Substitutions in a minibinder against lipoprotein LpqN

The target is lipoprotein LpqN from Mycobacteriaceae: MKATTRTAAILAMLTLVTASCTRVVEDAQAVPGQDLLEAAATDNPDCEEVDAQLATVDSRNPDEPVLKVPQPDGWERTTMMDSELIRFAMANPALGTPEFAPTAVVTLESGPGNEDPEVVFSSQRDALESGLGATDISVESHTLCGLPAETIHYQMPPMGLVAPHPAMVTAAVLHTDDMTFVAAVTVQTTDPANPAYQRDAETILSGFQMLPPTKG

The starting minibinder is: MFRLDFRIKLEDGEVRFRVVVERDGDDITVYLYKVRDGKEEVYVFKEDEPVTIDEDDYVLYVKYVGRRVVVRAVVLHEGKYQDFVFSLRNYS

The predicted pose of the binder on its target:
Amino acid sequence: MKATTRTAAILAMLTLVTASCTRVVEDAQAVPGQDLLEAAATDNPDCEEVDAQLATVDSRNPDEPVLKVPQPDGWERTTMMDSELIRFAMANPALGTPEFAPTAVVTLESGPGNEDPEVVFSSQRDALESGLGATDISVESHTLCGLPAETIHYQMPPMGLVAPHPAMVTAAVLHTDDMTFVAAVTVQTTDPANPAYQRDAETILSGFQMLPPTKG
Amino acid sequence: MFRLDFRIKLEDGEVRFRVVVERDGDDITVYLYKVRDGKEEVYVFKEDEPVTIDEDDYVLYVKYVGRRVVVRAVVLHEGKYQDFVFSLRNYS
């Protein structure tokens, strides 16, 4: 109890917006209105458009970046891992095997100062290789919404009853006045040959959005 | 010594996991708190060792690498495993 209280107190700046499920679902196809259409276009000039609805990830305070994640048909919001770090997750049981459901997980972390994006990306690669035990690592540098970004393809080691399988993570770095924010989206499956998974995973990663804080 | 505390909310809504990683020099100890109906169970293990709980319903892995903590959680949910991997930087 006290450890939870101390952790909550230490991370109090992240506690104002709890666990509300932002299920921005396909109902957007029926949403008319010039203001909604114009706001979406205006807010996302450097972001890649994708053919999927965007779920807005709940913000824990107004100083955080705005995150939006593509949610293709069949991907269902899961709150079971929601935390101060994991801000959104979804799974698609239909694209998996009888034993495994593919997941997509969005994390957001922050720290003081304006950390060099290359230091951030190198740290993440080291954590996957040395910490997780990932193998077959390949890296692609790019931009996401105009931000420095990196996508890493890797092989998950086995754990429990889950066999080794591929995963992908896209990370992007956003600086504010004196903070560095790092958002990451990880997708994985034990059935990587599934063309629908391959298409959905590419949609999720390429269409992920990291935007400046509102009014920031 | 530093601490990392996070919560995993699981499918039955009544079980919560909390992880605390403590480092004292080169000694790293992981405390996994499982809370159900106000009852707390504590599992103590070393980093870099997967911990199986409730007959493979949950497998947790934690490892400290530099200033990052890597976490992997394998969770059985509605008859299918889901796999969650993430890391975070310790700024302490």

All structures and outcomes here are computed predictions, not laboratory measurements.

1. Q: Binder F86 rests against target L85 and I86. What does F86Y do? A: It is computed to be neutral, so the starting binder remains the parent sequence. Tyrosine keeps both contacts and reaches target T107, while binder Q82 gains target M80. The retained ring probably does the same job.

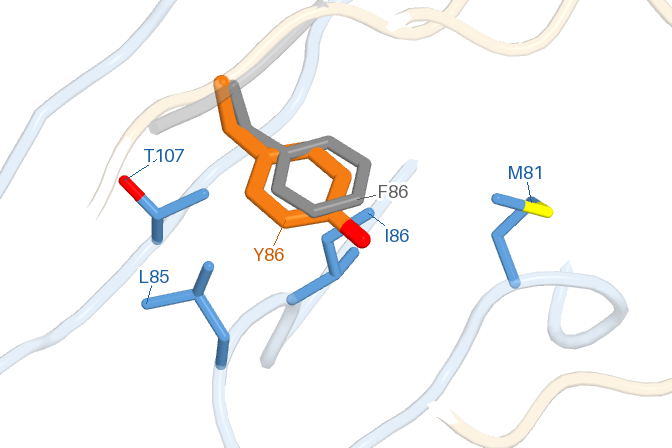
F86Y, with the old side chain gray, the new one orange, and target M81, L85, I86 and T107 blue. Each close-up shows one of several predicted models, with close polar atoms joined by dashes; the text follows the consensus of the predictions, so the two can differ.

2. Q: Binder F84 lies against target M80, M81 and V105. How does F84Y fare? A: The prediction is essentially unchanged. Tyrosine touches the same residues, and their nonpolar side chains presumably offer its hydroxyl little.

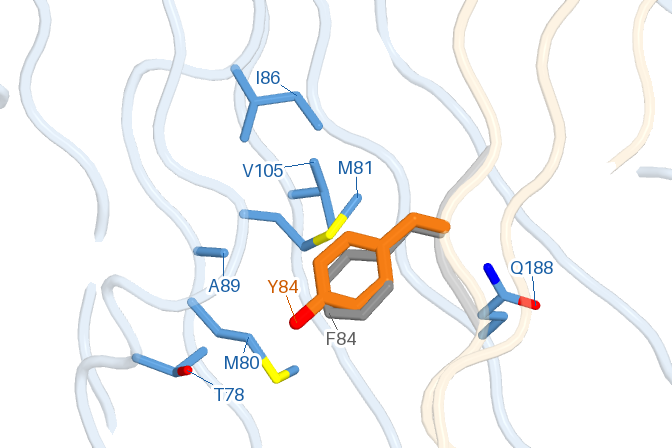
F84Y near target M80, M81 and V105.

3. Q: Binder V85 touches target L132 and M156, and binder F86 touches target L85 and I86. What follows from V85T with F86M? A: The pair is computed to be neutral. Threonine keeps only target L132 and methionine only target I86, suggesting that some packing here is dispensable.

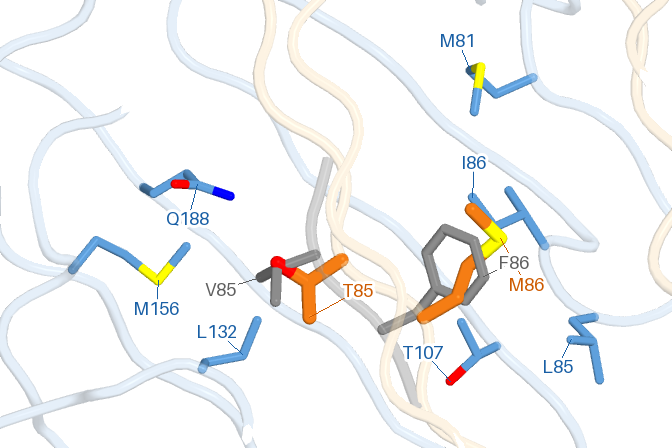
V85T and F86M with target L85, I86, L132 and M156.

4. Q: Binder L10 has no stable target contact, while binder Q82 meets target T103. What about L10Y with Q82N? A: This design is computed to match the parent sequence. Tyrosine finds no partner, and the shorter amide still reaches target T103, which may be why little changes.

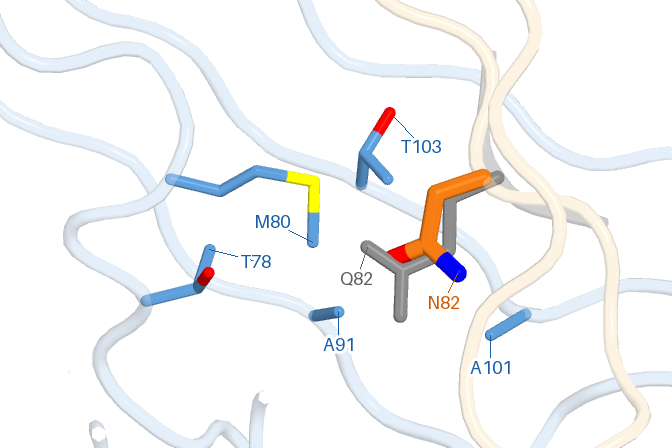
Q82N near target M80, A91 and T103.

5. Q: Binder Y61 hydrogen-bonds to the target G131 backbone and touches target M159, while binder V85 meets target L132 and M156. What do Y61S and V85Q do? A: Together they are computed to be neutral. Serine loses the bond and only grazes M159, whereas glutamine keeps valine's contacts and hydrogen-bonds to target Y154 and Q188. A loss and a gain may cancel, but neither is tested alone.

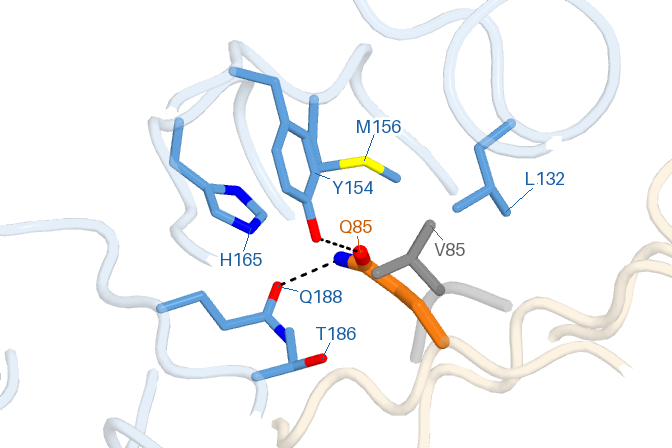
V85Q among target L132, Y154, M156 and Q188.

6. Q: Binder V75 contacts target M80, and binder F86 contacts target L85 and I86. How does V75I with F86Y compare? A: The computed result is about the same. The larger isoleucine also reaches target M81, and tyrosine keeps the ring's contacts. The extra packing apparently adds little.

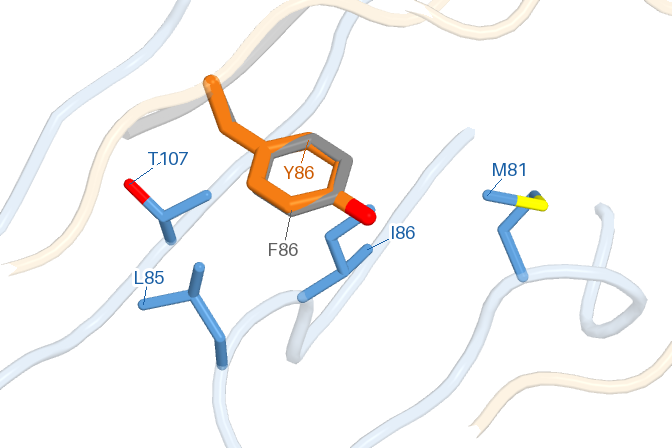
F86Y beside target M81, L85, I86 and T107.

7. Q: Binder R3, on the first strand, makes no lasting target contact. What is the effect of R3Y? A: It is computed to be neutral. Tyrosine makes none either, so its ring probably has nothing to bury against.

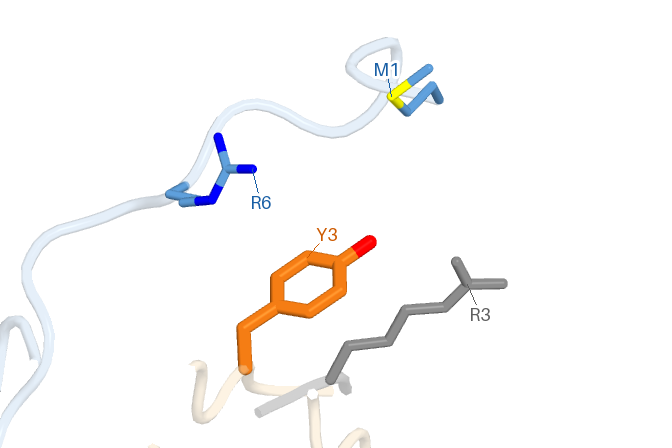
R3Y, with the old binder overlaid on the new pose and target M1 and R6 shown.

8. Q: Binder D5 also lacks a consistent target partner. What happens with D5L? A: The prediction stays level. Leucine forms no stable contact, and added hydrophobicity seems of little use without a surface to cover.

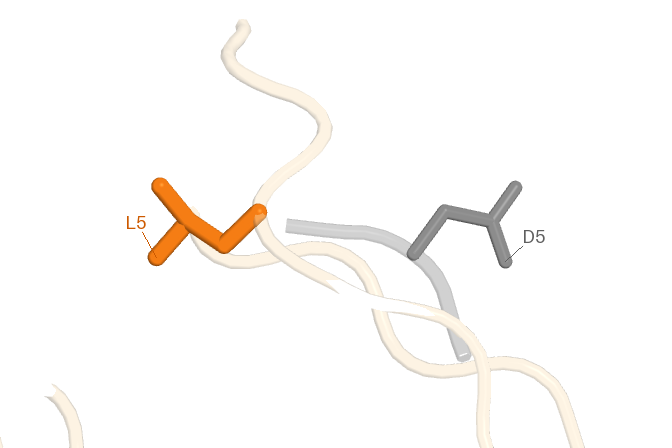
D5L, with the old binder overlaid on the new pose and no target residue close enough to draw.

9. Q: Binder K9 grazes target T79. How does K9H fare? A: The substitution is computed to be neutral. Histidine brushes target M80 instead, and binder Q82 shifts from target T103 to A91. One marginal contact appears to replace another.

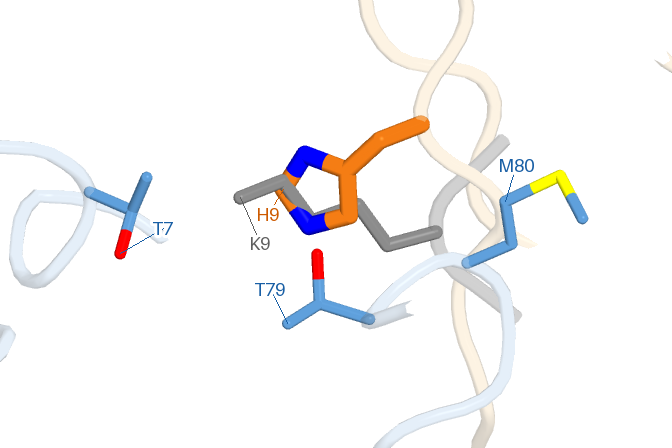
K9H near target T7, T79 and M80.

10. Q: Binder D5 has no stable contact, while binder R68 forms a salt bridge with target E109 and touches S123 and A127. What do D5N and R68K do? A: They are computed to be neutral. Asparagine skims target S83. Lysine loses target A127 but keeps S123 and the salt bridge, suggesting that either positive side chain serves.

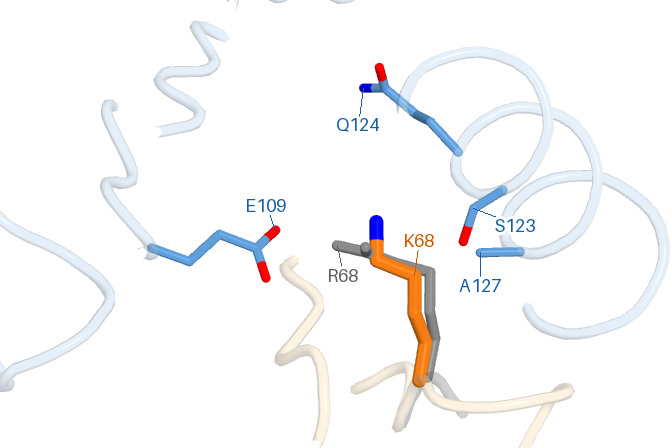
R68K with target E109, S123, Q124 and A127.

11. Q: Binder D83 touches target F100 and Q188, with backbone hydrogen bonds to T103 and Q188, and binder V85 meets target L132 and M156. What about D83N with V85L? A: The pair is computed to be unfavorable and is dropped. Asparagine keeps the bonds but trades target F100 for V162, and leucine additionally reaches target T186 and Q188. Binder D56, R72 and V74 lose target L161, L132 and M159, respectively. The missing charge or leucine's shape may unsettle nearby packing, but the two cannot be separated.

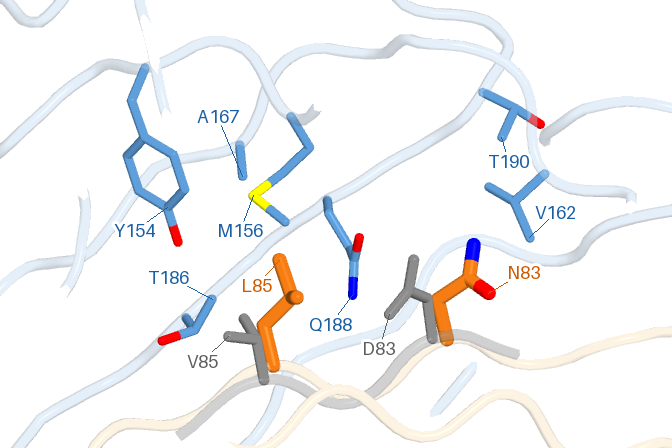
D83N and V85L among target M156, V162, T186 and Q188.

12. Q: Binder R3 has no regular target partner. What does reversing its charge with R3E do? A: The computed outcome is unchanged. Glutamate also stays unengaged, so charge here probably matters little to the interface.

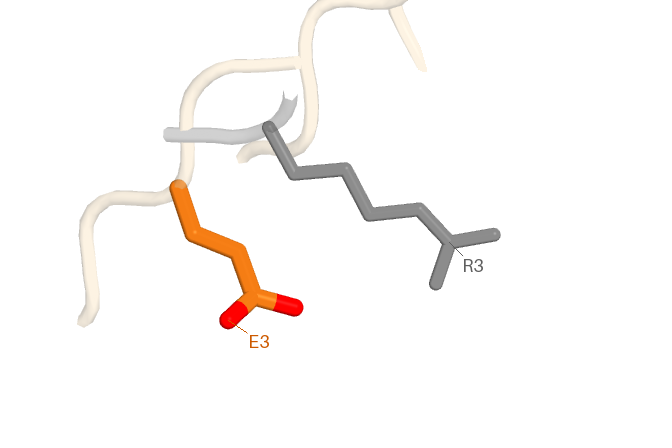
R3E, with the old binder overlaid on the new pose and no target residue within drawing range.

13. Q: Binder R18 has no stable target contact, and binder F84 covers target M80, M81 and V105. How do R18N and F84I fare? A: This design is computed to be neutral. Asparagine gains no partner, and isoleucine keeps target M81 and V105. Binder Q82 picks up target M80, perhaps compensating for the smaller side chain.

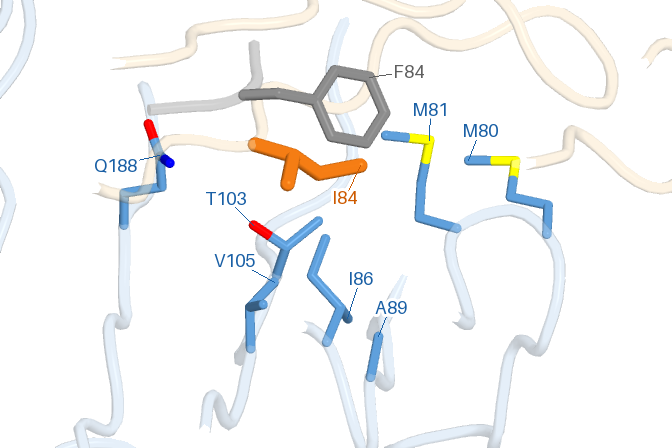
F84I near target M80, M81 and V105.

14. Q: Binder K9 lightly touches target T79, and binder F86 rests on target L85 and I86. What comes of K9G with F86Y? A: No clear change is computed. Glycine forms a backbone-to-backbone hydrogen bond with target M80, and tyrosine preserves the ring's contacts. The lysine side chain seems dispensable in this setting.

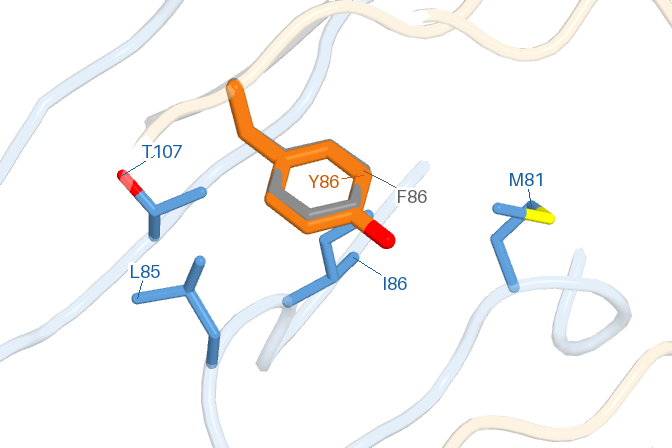
F86Y alongside target M81, L85, I86 and T107.

15. Q: Binder F86 and L88 both touch target L85, and F86 also meets target I86. What do F86M and L88V do? A: They are computed to be neutral. Those contacts persist, and valine also touches target E109. Other nonpolar side chains apparently cover this patch adequately.

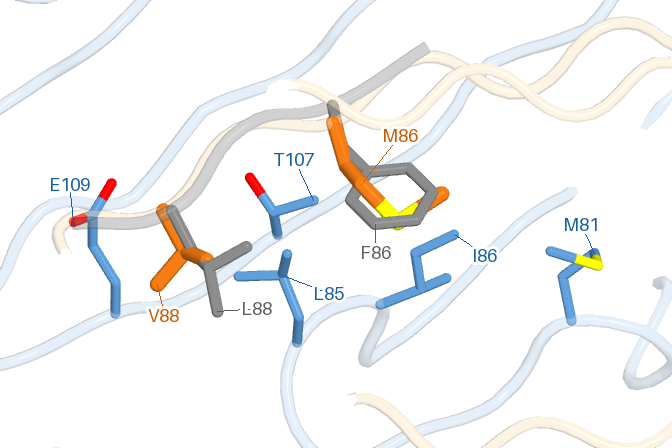
F86M and L88V with target L85, I86 and E109.

16. Q: Binder E78 sits in a loop without a stable target contact, and binder L88 touches target L85. How does E78D with L88R compare? A: The pair is computed to be favorable, and this design becomes the parent sequence. Aspartate remains unengaged, while arginine lies against target L85 and E109. Binder Y91 gains a hydrogen bond to target E109, and binder F86 reaches target M81. Arginine plausibly preserves nonpolar packing while bringing positive charge to an acidic area, though neither substitution is isolated.

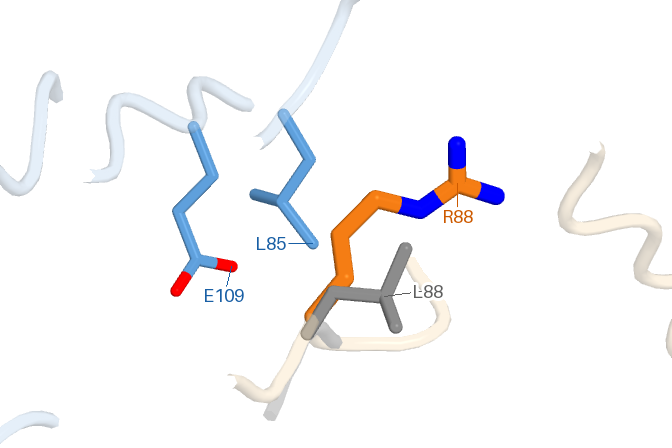
L88R beside target L85 and E109.

17. Q: Binder G66, in a loop, has no lasting target contact. What does G66N do? A: It is computed to be favorable and joins the parent sequence. Asparagine only brushes target D126 and S130. Elsewhere, binder L4 and V70 gain target L85 and G131, respectively, and binder R7 hydrogen-bonds to the target D82 backbone, while binder F6, P50 and D56 lose contacts. Replacing flexible glycine may steady the loop and adjust the binder's seating, but the local contacts alone do not explain the result.

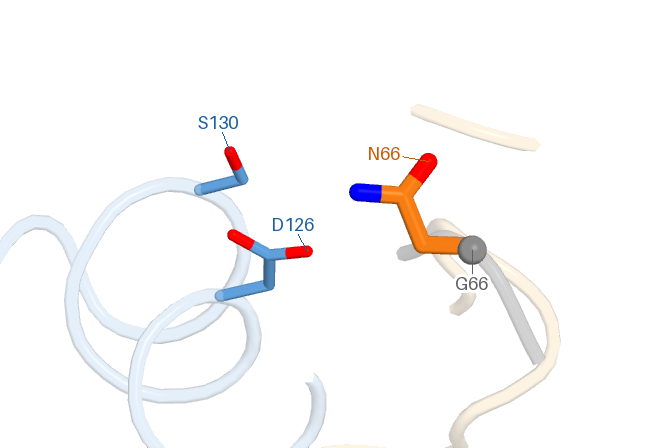
G66N near target D126 and S130.

18. Q: In the current parent sequence, binder K9 lies against target M80 and shares a backbone-to-backbone hydrogen bond with it. What does K9Y do? A: It is computed to be unfavorable and is not kept. Tyrosine retains both interactions, but binder L4 loses target L85 and binder R7 loses its bond to target D82, while binder F6, P50 and D56 regain contacts. Since histidine and glycine are tolerated in the starting background, the larger ring may specifically disturb the newer seating.

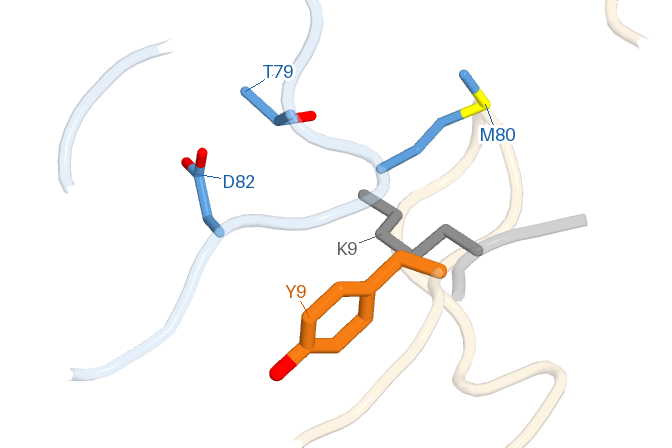
K9Y with target T79, M80 and D82.

The best design overall is design 17, which carries G66N, E78D and L88R and is computed to be far more favorable than the start, with a confidently predicted interface: MFRLDFRIKLEDGEVRFRVVVERDGDDITVYLYKVRDGKEEVYVFKEDEPVTIDEDDYVLYVKYVNRRVVVRAVVLHDGKYQDFVFSRRNYS

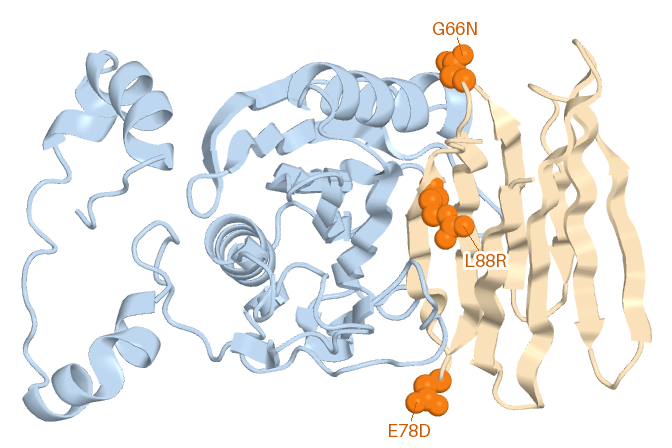
The final complex, with the target pale blue, the binder pale orange, and the side chains changed by G66N, E78D and L88R as orange spheres.

What does LpqN want from a binder? The predictions favor an extended strand, binder positions 80 to 89, anchored by backbone hydrogen bonds from Y81, D83 and R89. Hydrophobic side chains at binder 84 and 86 cover target M80, M81, L85, I86 and V105, and several shapes serve equally well. Binder V70, R72, V74 and V85 cover the region around target L132, M156 and M159, although position 85 also accepts polar residues in the pairs tried. On the first strand, binder R7 and K9 hydrogen-bond to the target backbone.

The predictions also favor positive side chains facing the target's acidic residues: in the final model, binder R68, R88 and R89 form salt bridges with target E109, E84 and E115, respectively. Asparagine is preferred over glycine at binder 66. Changes at binder 3 and 5 bring no predicted gain, and the substitutions to avoid are D83N combined with V85L, and K9Y in the final background.